# Reading the interface of a minibinder against a Knr4/Smi1-like protein

Our target was a Knr4/Smi1-like domain-containing protein from Actinomycetes, possibly just one domain of it.

Target sequence: MGGVWAGVRERVLALRAAPNRRAVFGAYFKECGHGFALRPVLTEEQVEAVERRRGVTFPAEYRAFLLEVGAGGAGPDYGLFPVDPGEDAAPSGTDADADADTDADTDADIDTAPPLFRPERTAEWEEHQSAEPQRSAYGDTAGEAARFRADHAAWDARDDELLAALTDGALYVSEQGCAYYTLLALTGPERGTMWHDARAAAEGVIPVELAGSAERVTFAQWYVHWLTIAERRAWEEPARKEAGA

Starting minibinder, 92 residues: GDFLKELRKFIIVESIEVETEGSGESIKVRLTIKLSPNNEATQEFINFIRPYSEDRFGDRFSYDGETGTITVDLIDADELRHAELILKPVFR

Let me show you around the site. The target offered an aromatic patch of loop residues, F25, F29 and Y78, alongside acidic D77. Binder helix 2 lay here and reached target C178. Binder helix 3 covered target Y180 and H196, while helix 1 approached the target's alanine-rich loop, A200 to A202.

Every structure and binding effect I describe was computed, so treat each as a plausible guess rather than a measurement. Each mutant was built on the baseline, the best design up to that point, and compared with it.

## Helix 3 and the aromatic patch

We began with L85F. Binder L85 rested against target Y180 and H196 and made a backbone hydrogen bond with Y180. The replacement was predicted to be tolerated, with no real gain, so leucine stayed. The phenyl ring kept those contacts and reached target Q176 and A198, while binder H82 gained a hydrogen bond to target D77. Apparently there was room for a larger hydrophobe, but little reward for filling it.

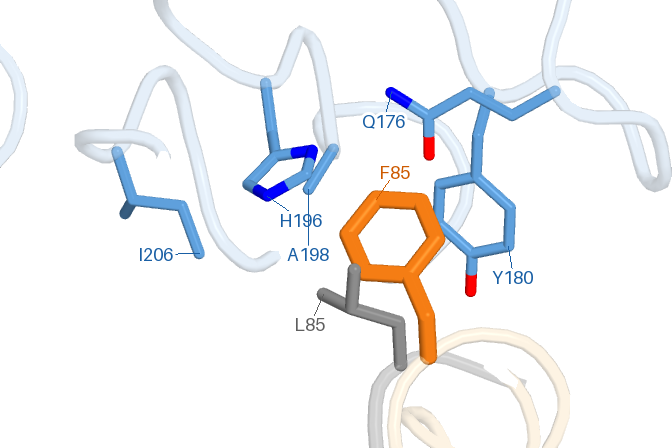
L85F, with the old side chain gray, the new one orange, and target residues including Y180 and H196 blue. In every panel, a dashed line is a polar contact in that particular model; only those that persist from model to model count as bonds in the text.

P51R+L85R+K88T changed that same leucine, along with P51, which lay against target F29, and K88, which touched target A201 and formed a salt bridge with E203. This mutant was predicted to be severely damaging, and no reliable bound arrangement emerged. Putting charges at nonpolar contacts while removing a salt bridge could explain that, though the blame could not be divided.

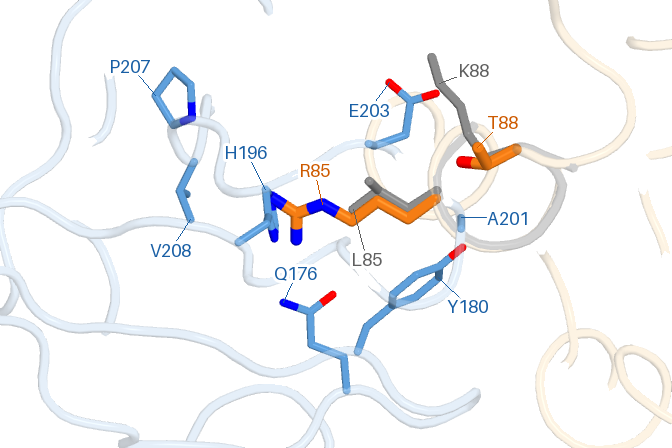
L85R and K88T laid onto the earlier pose, near target Y180, H196 and E203.

Next came D55M. The binder's aspartate sat against target F25 and F29 and hydrogen-bonded to Y78. Methionine was predicted to diminish binding sharply, leaving the binder's placement uncertain. Aromatic surroundings might seem to invite a greasy side chain, but this spot probably depended on a short, strong hydrogen-bond acceptor.

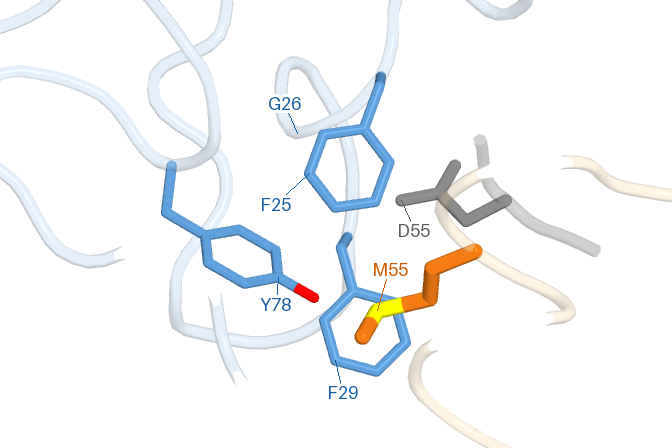
D55M among target F25, G26, F29 and Y78.

In I86L+K88W, the original isoleucine only grazed target Y180, and the lysine paired with target E203. The computed outcome was essentially neutral, and neither replacement was kept. Binder L86 now met target C178, while W88 lay against target Y180, A200 and A201 and hydrogen-bonded to Y180. Those gains may have offset losing both the salt bridge and the hydrogen bond from binder D78 to target H225.

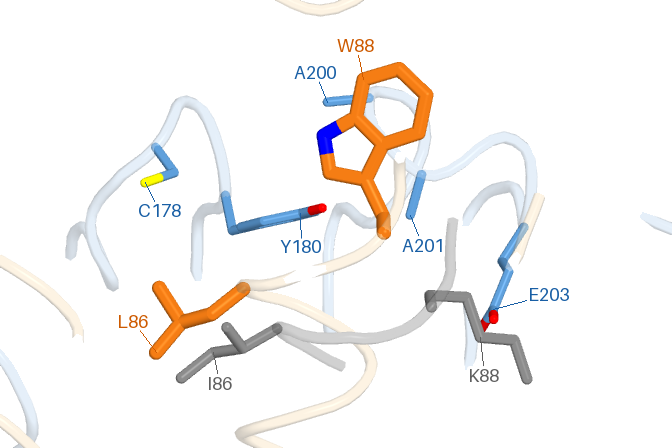
I86L+K88W beside target C178, Y180, A200, A201 and E203.

R81Q replaced a helix 3 arginine that brushed target H196 and P207. It was predicted to boost binding and entered the baseline. The glutamine made only glancing contact with target H196, V208 and E209, so the contacts offered little explanation. Perhaps a shorter, neutral side chain was easier to accommodate.

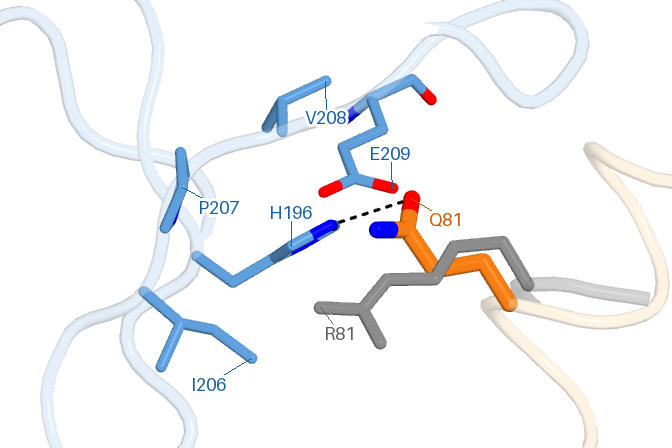
R81Q near target H196, P207, V208 and E209.

On that background, P51Q+K88W altered the proline against target F29 and the lysine paired with target E203. The pair was computed to be highly unfavorable, with no dependable pose. Since W88 had been tolerated in different company, I suspected the loss of proline, whose ring can stack against an aromatic face. This mutant did not isolate it, however.

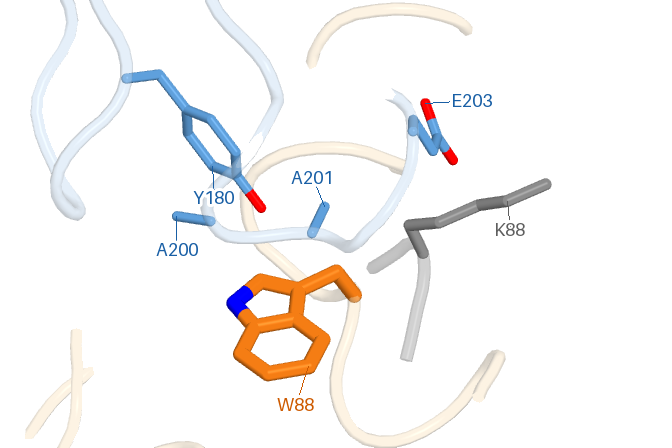
K88W beside target Y180, A200, A201 and E203.

## Across the helical face

L4Y+D55Y+K88H involved all three helices. Binder L4 had skimmed target C178, Y180 and A200, D55 had bonded to target Y78, and K88 had paired with target E203. The combination was predicted to be damaging.

In a shifted pose, binder Y4 met target A200, Y55 spread over the aromatic patch and bonded to the target's G26 backbone, and H88 bonded to the A200 backbone. Binder K5 gained salt bridges to target D156 and D160. But binder R56 lost its bridge to target D77, and binder D78 its bond to the target's A211 backbone. The new contacts seemingly did not repay the disruption.

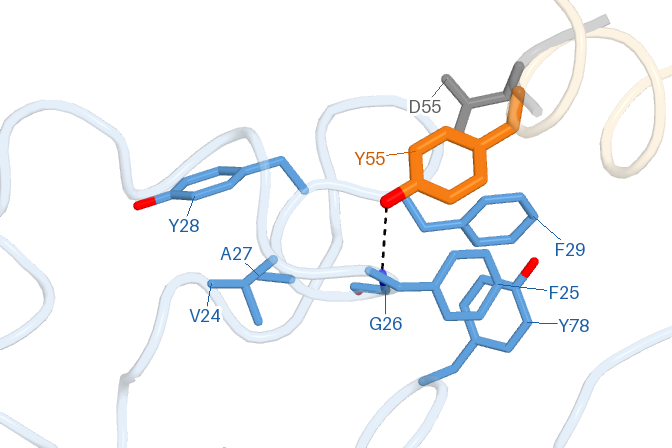
D55Y near target F25, G26, F29 and Y78, with the old binder laid onto the new pose.

Now consider Y52R+R56E+K88M. Binder Y52 nestled among target F29, Y78, G177 and C178. R56 leaned on target F25 and paired with D77, while K88 paired with target E203. Predicted binding fell steeply, and the complex could not be modelled with confidence. Plausible causes included lost aromatic packing, lost salt bridges and a glutamate facing the target's aspartate.

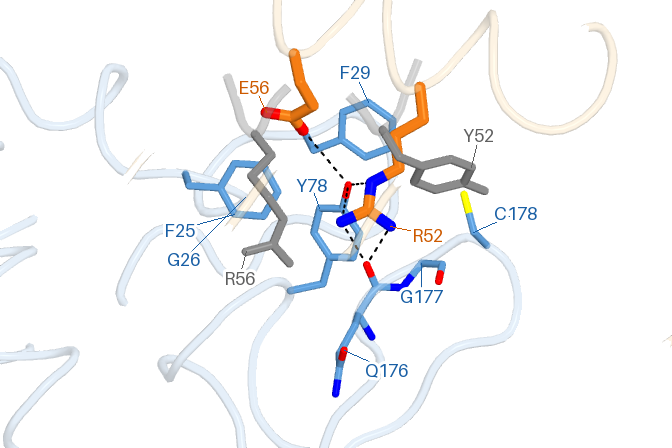
Y52R and R56E near target F25, F29, Y78 and C178.

L85N took us back to the leucine on target Y180 and H196. This lone replacement was computed to be very unfavorable, and no trustworthy pose remained. Asparagine is close to leucine in size but polar. With phenylalanine tolerated, the likely requirement here was hydrophobic surface more than exact shape.

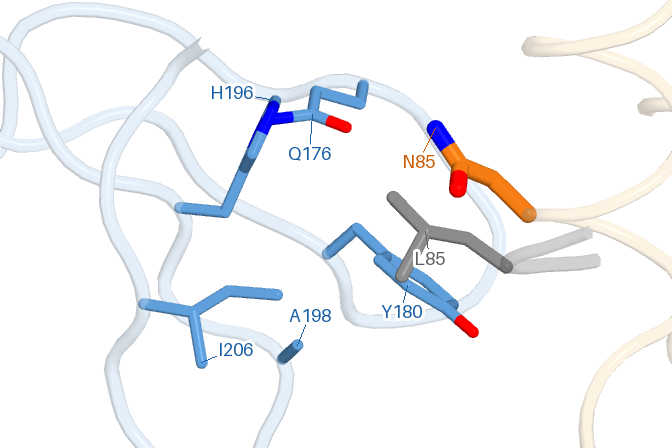
L85N facing target Q176, Y180, H196 and A198.

L4Y+F48A+R56H changed the lightly engaged L4, the phenylalanine covering target C178, and the arginine spanning target F25 and D77. It was predicted to diminish binding greatly, with no clear placement of the binder. Alanine would shed packing surface, and a short, mostly neutral histidine would struggle to keep the salt bridge. Either could have contributed.

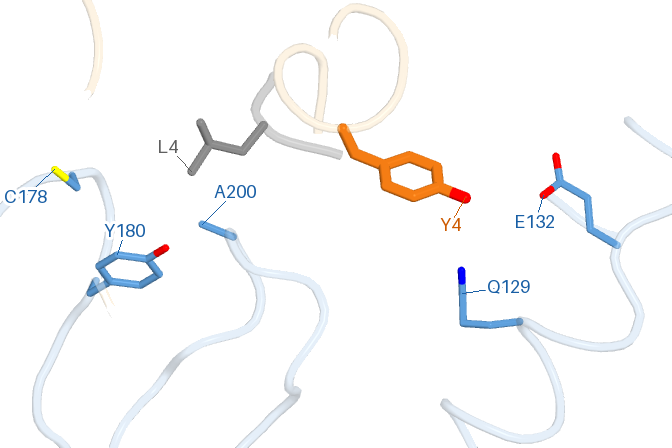
L4Y laid onto the earlier pose, near target C178, Y180 and A200.

P51R+R56I+D78H again changed the partners of target F29 and D77, plus binder D78, which hydrogen-bonded to target H225 and the A211 backbone. The prediction was strongly unfavorable, and the new contacts could not be read reliably. Weakening helices 2 and 3 together probably cost too much. The baseline still carried only R81Q.

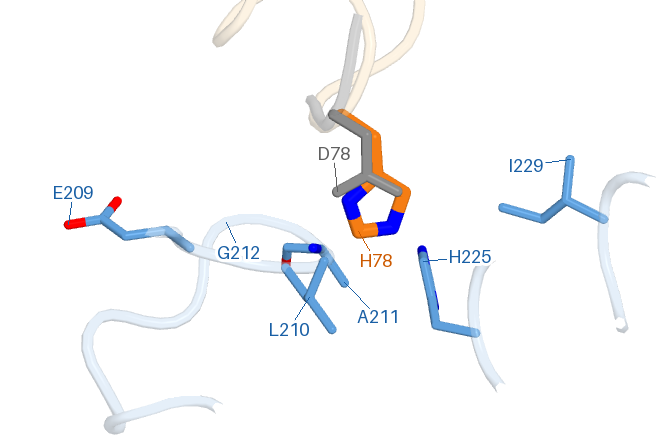
D78H laid onto the earlier pose, near target A211, H225 and I229.

## The rim and its neighbors

V18K+Q43R put positive charges on binder strand 1 and helix 2, at positions with no persistent target contact. The pair was predicted to be advantageous, and both were carried forward. Neither new residue engaged the target steadily, so contacts did not explain the gain. An effect on the binder's fold or overall charge was possible.

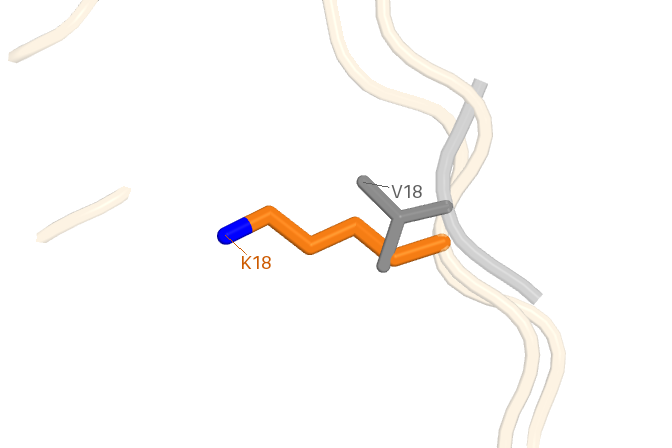
V18K, with no target residue near enough to draw.

D55H revisited the aspartate bonded to target Y78. Histidine was computed to be unfavorable. It packed against target F25, F29 and Y78 without that hydrogen bond, and binder P51 lost contact with F29. Like the methionine and tyrosine mutants, this suggested that extra bulk could not substitute for aspartate's polar fit.

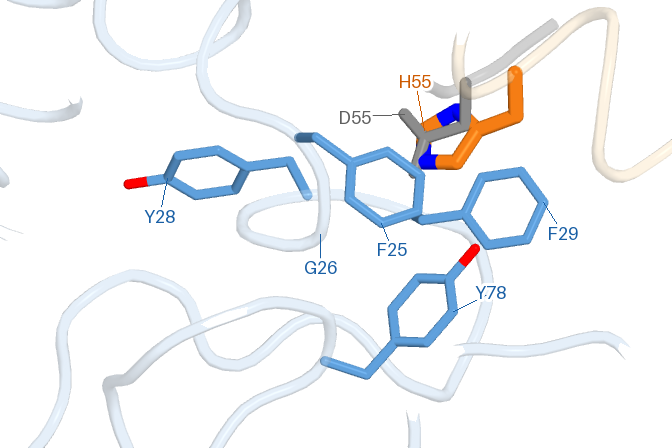
D55H among target F25, G26, F29 and Y78.

In G1S+I86M+F91L, only the isoleucine had a steady partner, target C178, while the other positions lay near the binder's ends. Together they were predicted to boost binding, and all three joined the baseline. M86 merely brushed target C178 and Y180, and S1 and L91 made no lasting contact. The source of the benefit remained unclear.

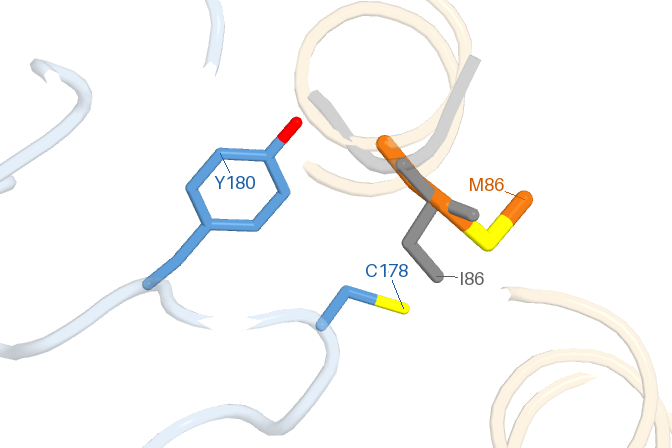
I86M beside target C178 and Y180.

D2L+I75K changed two binder loop residues, neither in regular contact with the target. This mutant was predicted to be heavily damaging. L2 reached target L163, K75 found no steady partner, and binder Q81 lost the packing it had by then established on target H196. That loss may have mattered, but it hardly explained so large a drop.

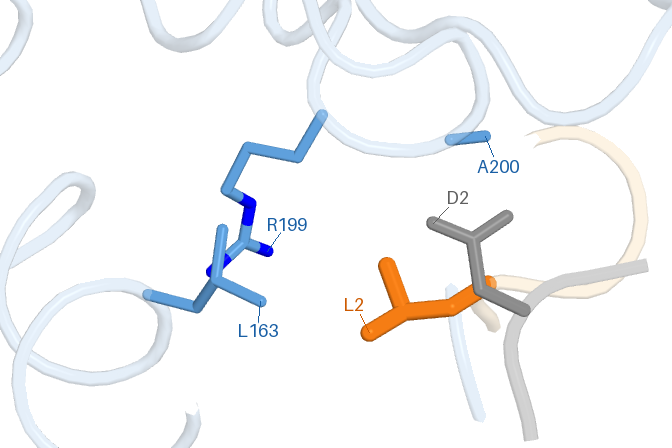
D2L near target L163, R199 and A200.

D2L+R50Q paired the same leucine replacement with one on helix 2, where R50 also lacked a steady partner. It was predicted to be tolerated without improvement, so the baseline stood. L2 touched target L163 and R199, and binder K5 bonded to target Q129. Meanwhile, binder D55 lost a bond to the target's G26 backbone, and K88 came away from target A201. By comparison, I75K looked the likelier culprit in the preceding mutant.

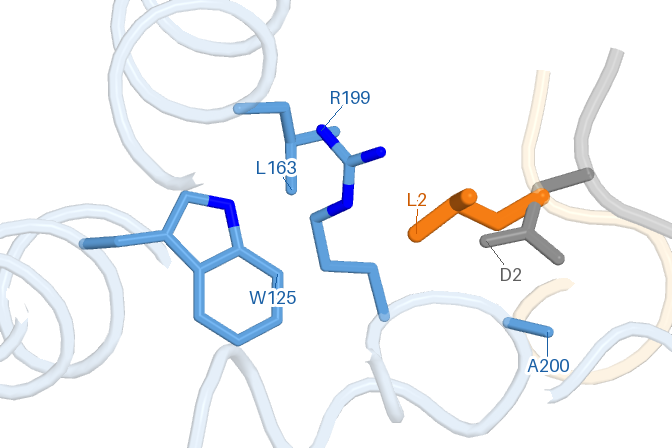
D2L near target W125, L163, R199 and A200.

D2L+F3P+I75K combined those loop replacements with a proline in helix 1, where F3 likewise had no consistent target contact. The trio was computed to be unfavorable and was set aside. L2 and P3 stayed unengaged, while K75 sat near target R233, suggesting charge repulsion. Binder D76 gained a salt bridge to R233, but binder D78 lost its bonds to target A211 and H225, and P51 left target F29. Suspicion again fell on K75, although it was never tested alone.

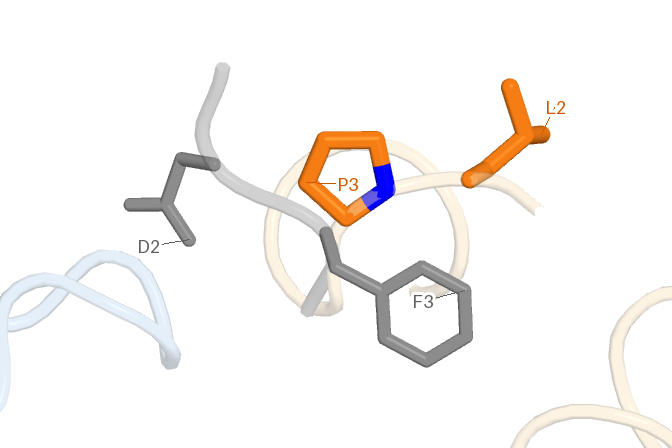
D2L and F3P, with the old binder laid onto the new pose and no target residue within drawing range.

## The whole interface

The best design carried G1S+V18K+Q43R+R81Q+I86M+F91L. It was predicted to bind far better than the start, with a confidently modelled interface.

Final sequence: SDFLKELRKFIIVESIEKETEGSGESIKVRLTIKLSPNNEATREFINFIRPYSEDRFGDRFSYDGETGTITVDLIDADELQHAELMLKPVLR

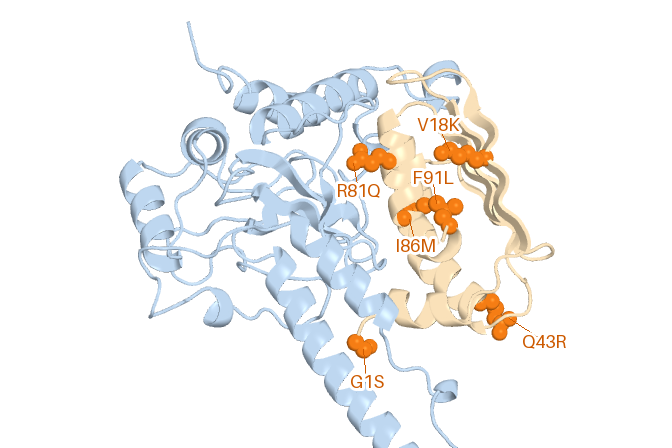
The final complex, with the target pale blue, the binder pale orange, and side chains changed from the start as orange spheres.

So what did this target want? On binder helix 2, the predictions favored ring-shaped side chains, F48, P51 and Y52, against target F29 and C178. Beside them, D55 supplied a short acceptor for target Y78, and R56 a positive charge for target D77.

On helix 3, they favored a hydrophobe at 85 against target Y180 and H196, and glutamine at 81, which ultimately hydrogen-bonded to target H196 and the E209 backbone. Binder D78 held target A211 and H225, while K88 paired with target E203 but appeared more negotiable. The evidence was cleanest at 55, 81 and 85, which were changed alone.

The predictions argued against bulk at 55, polarity at 85 and, less certainly, lysine at 75 or losing proline at 51. They favored preserving the central contacts while exploring the periphery, where gains came without any obvious new contact.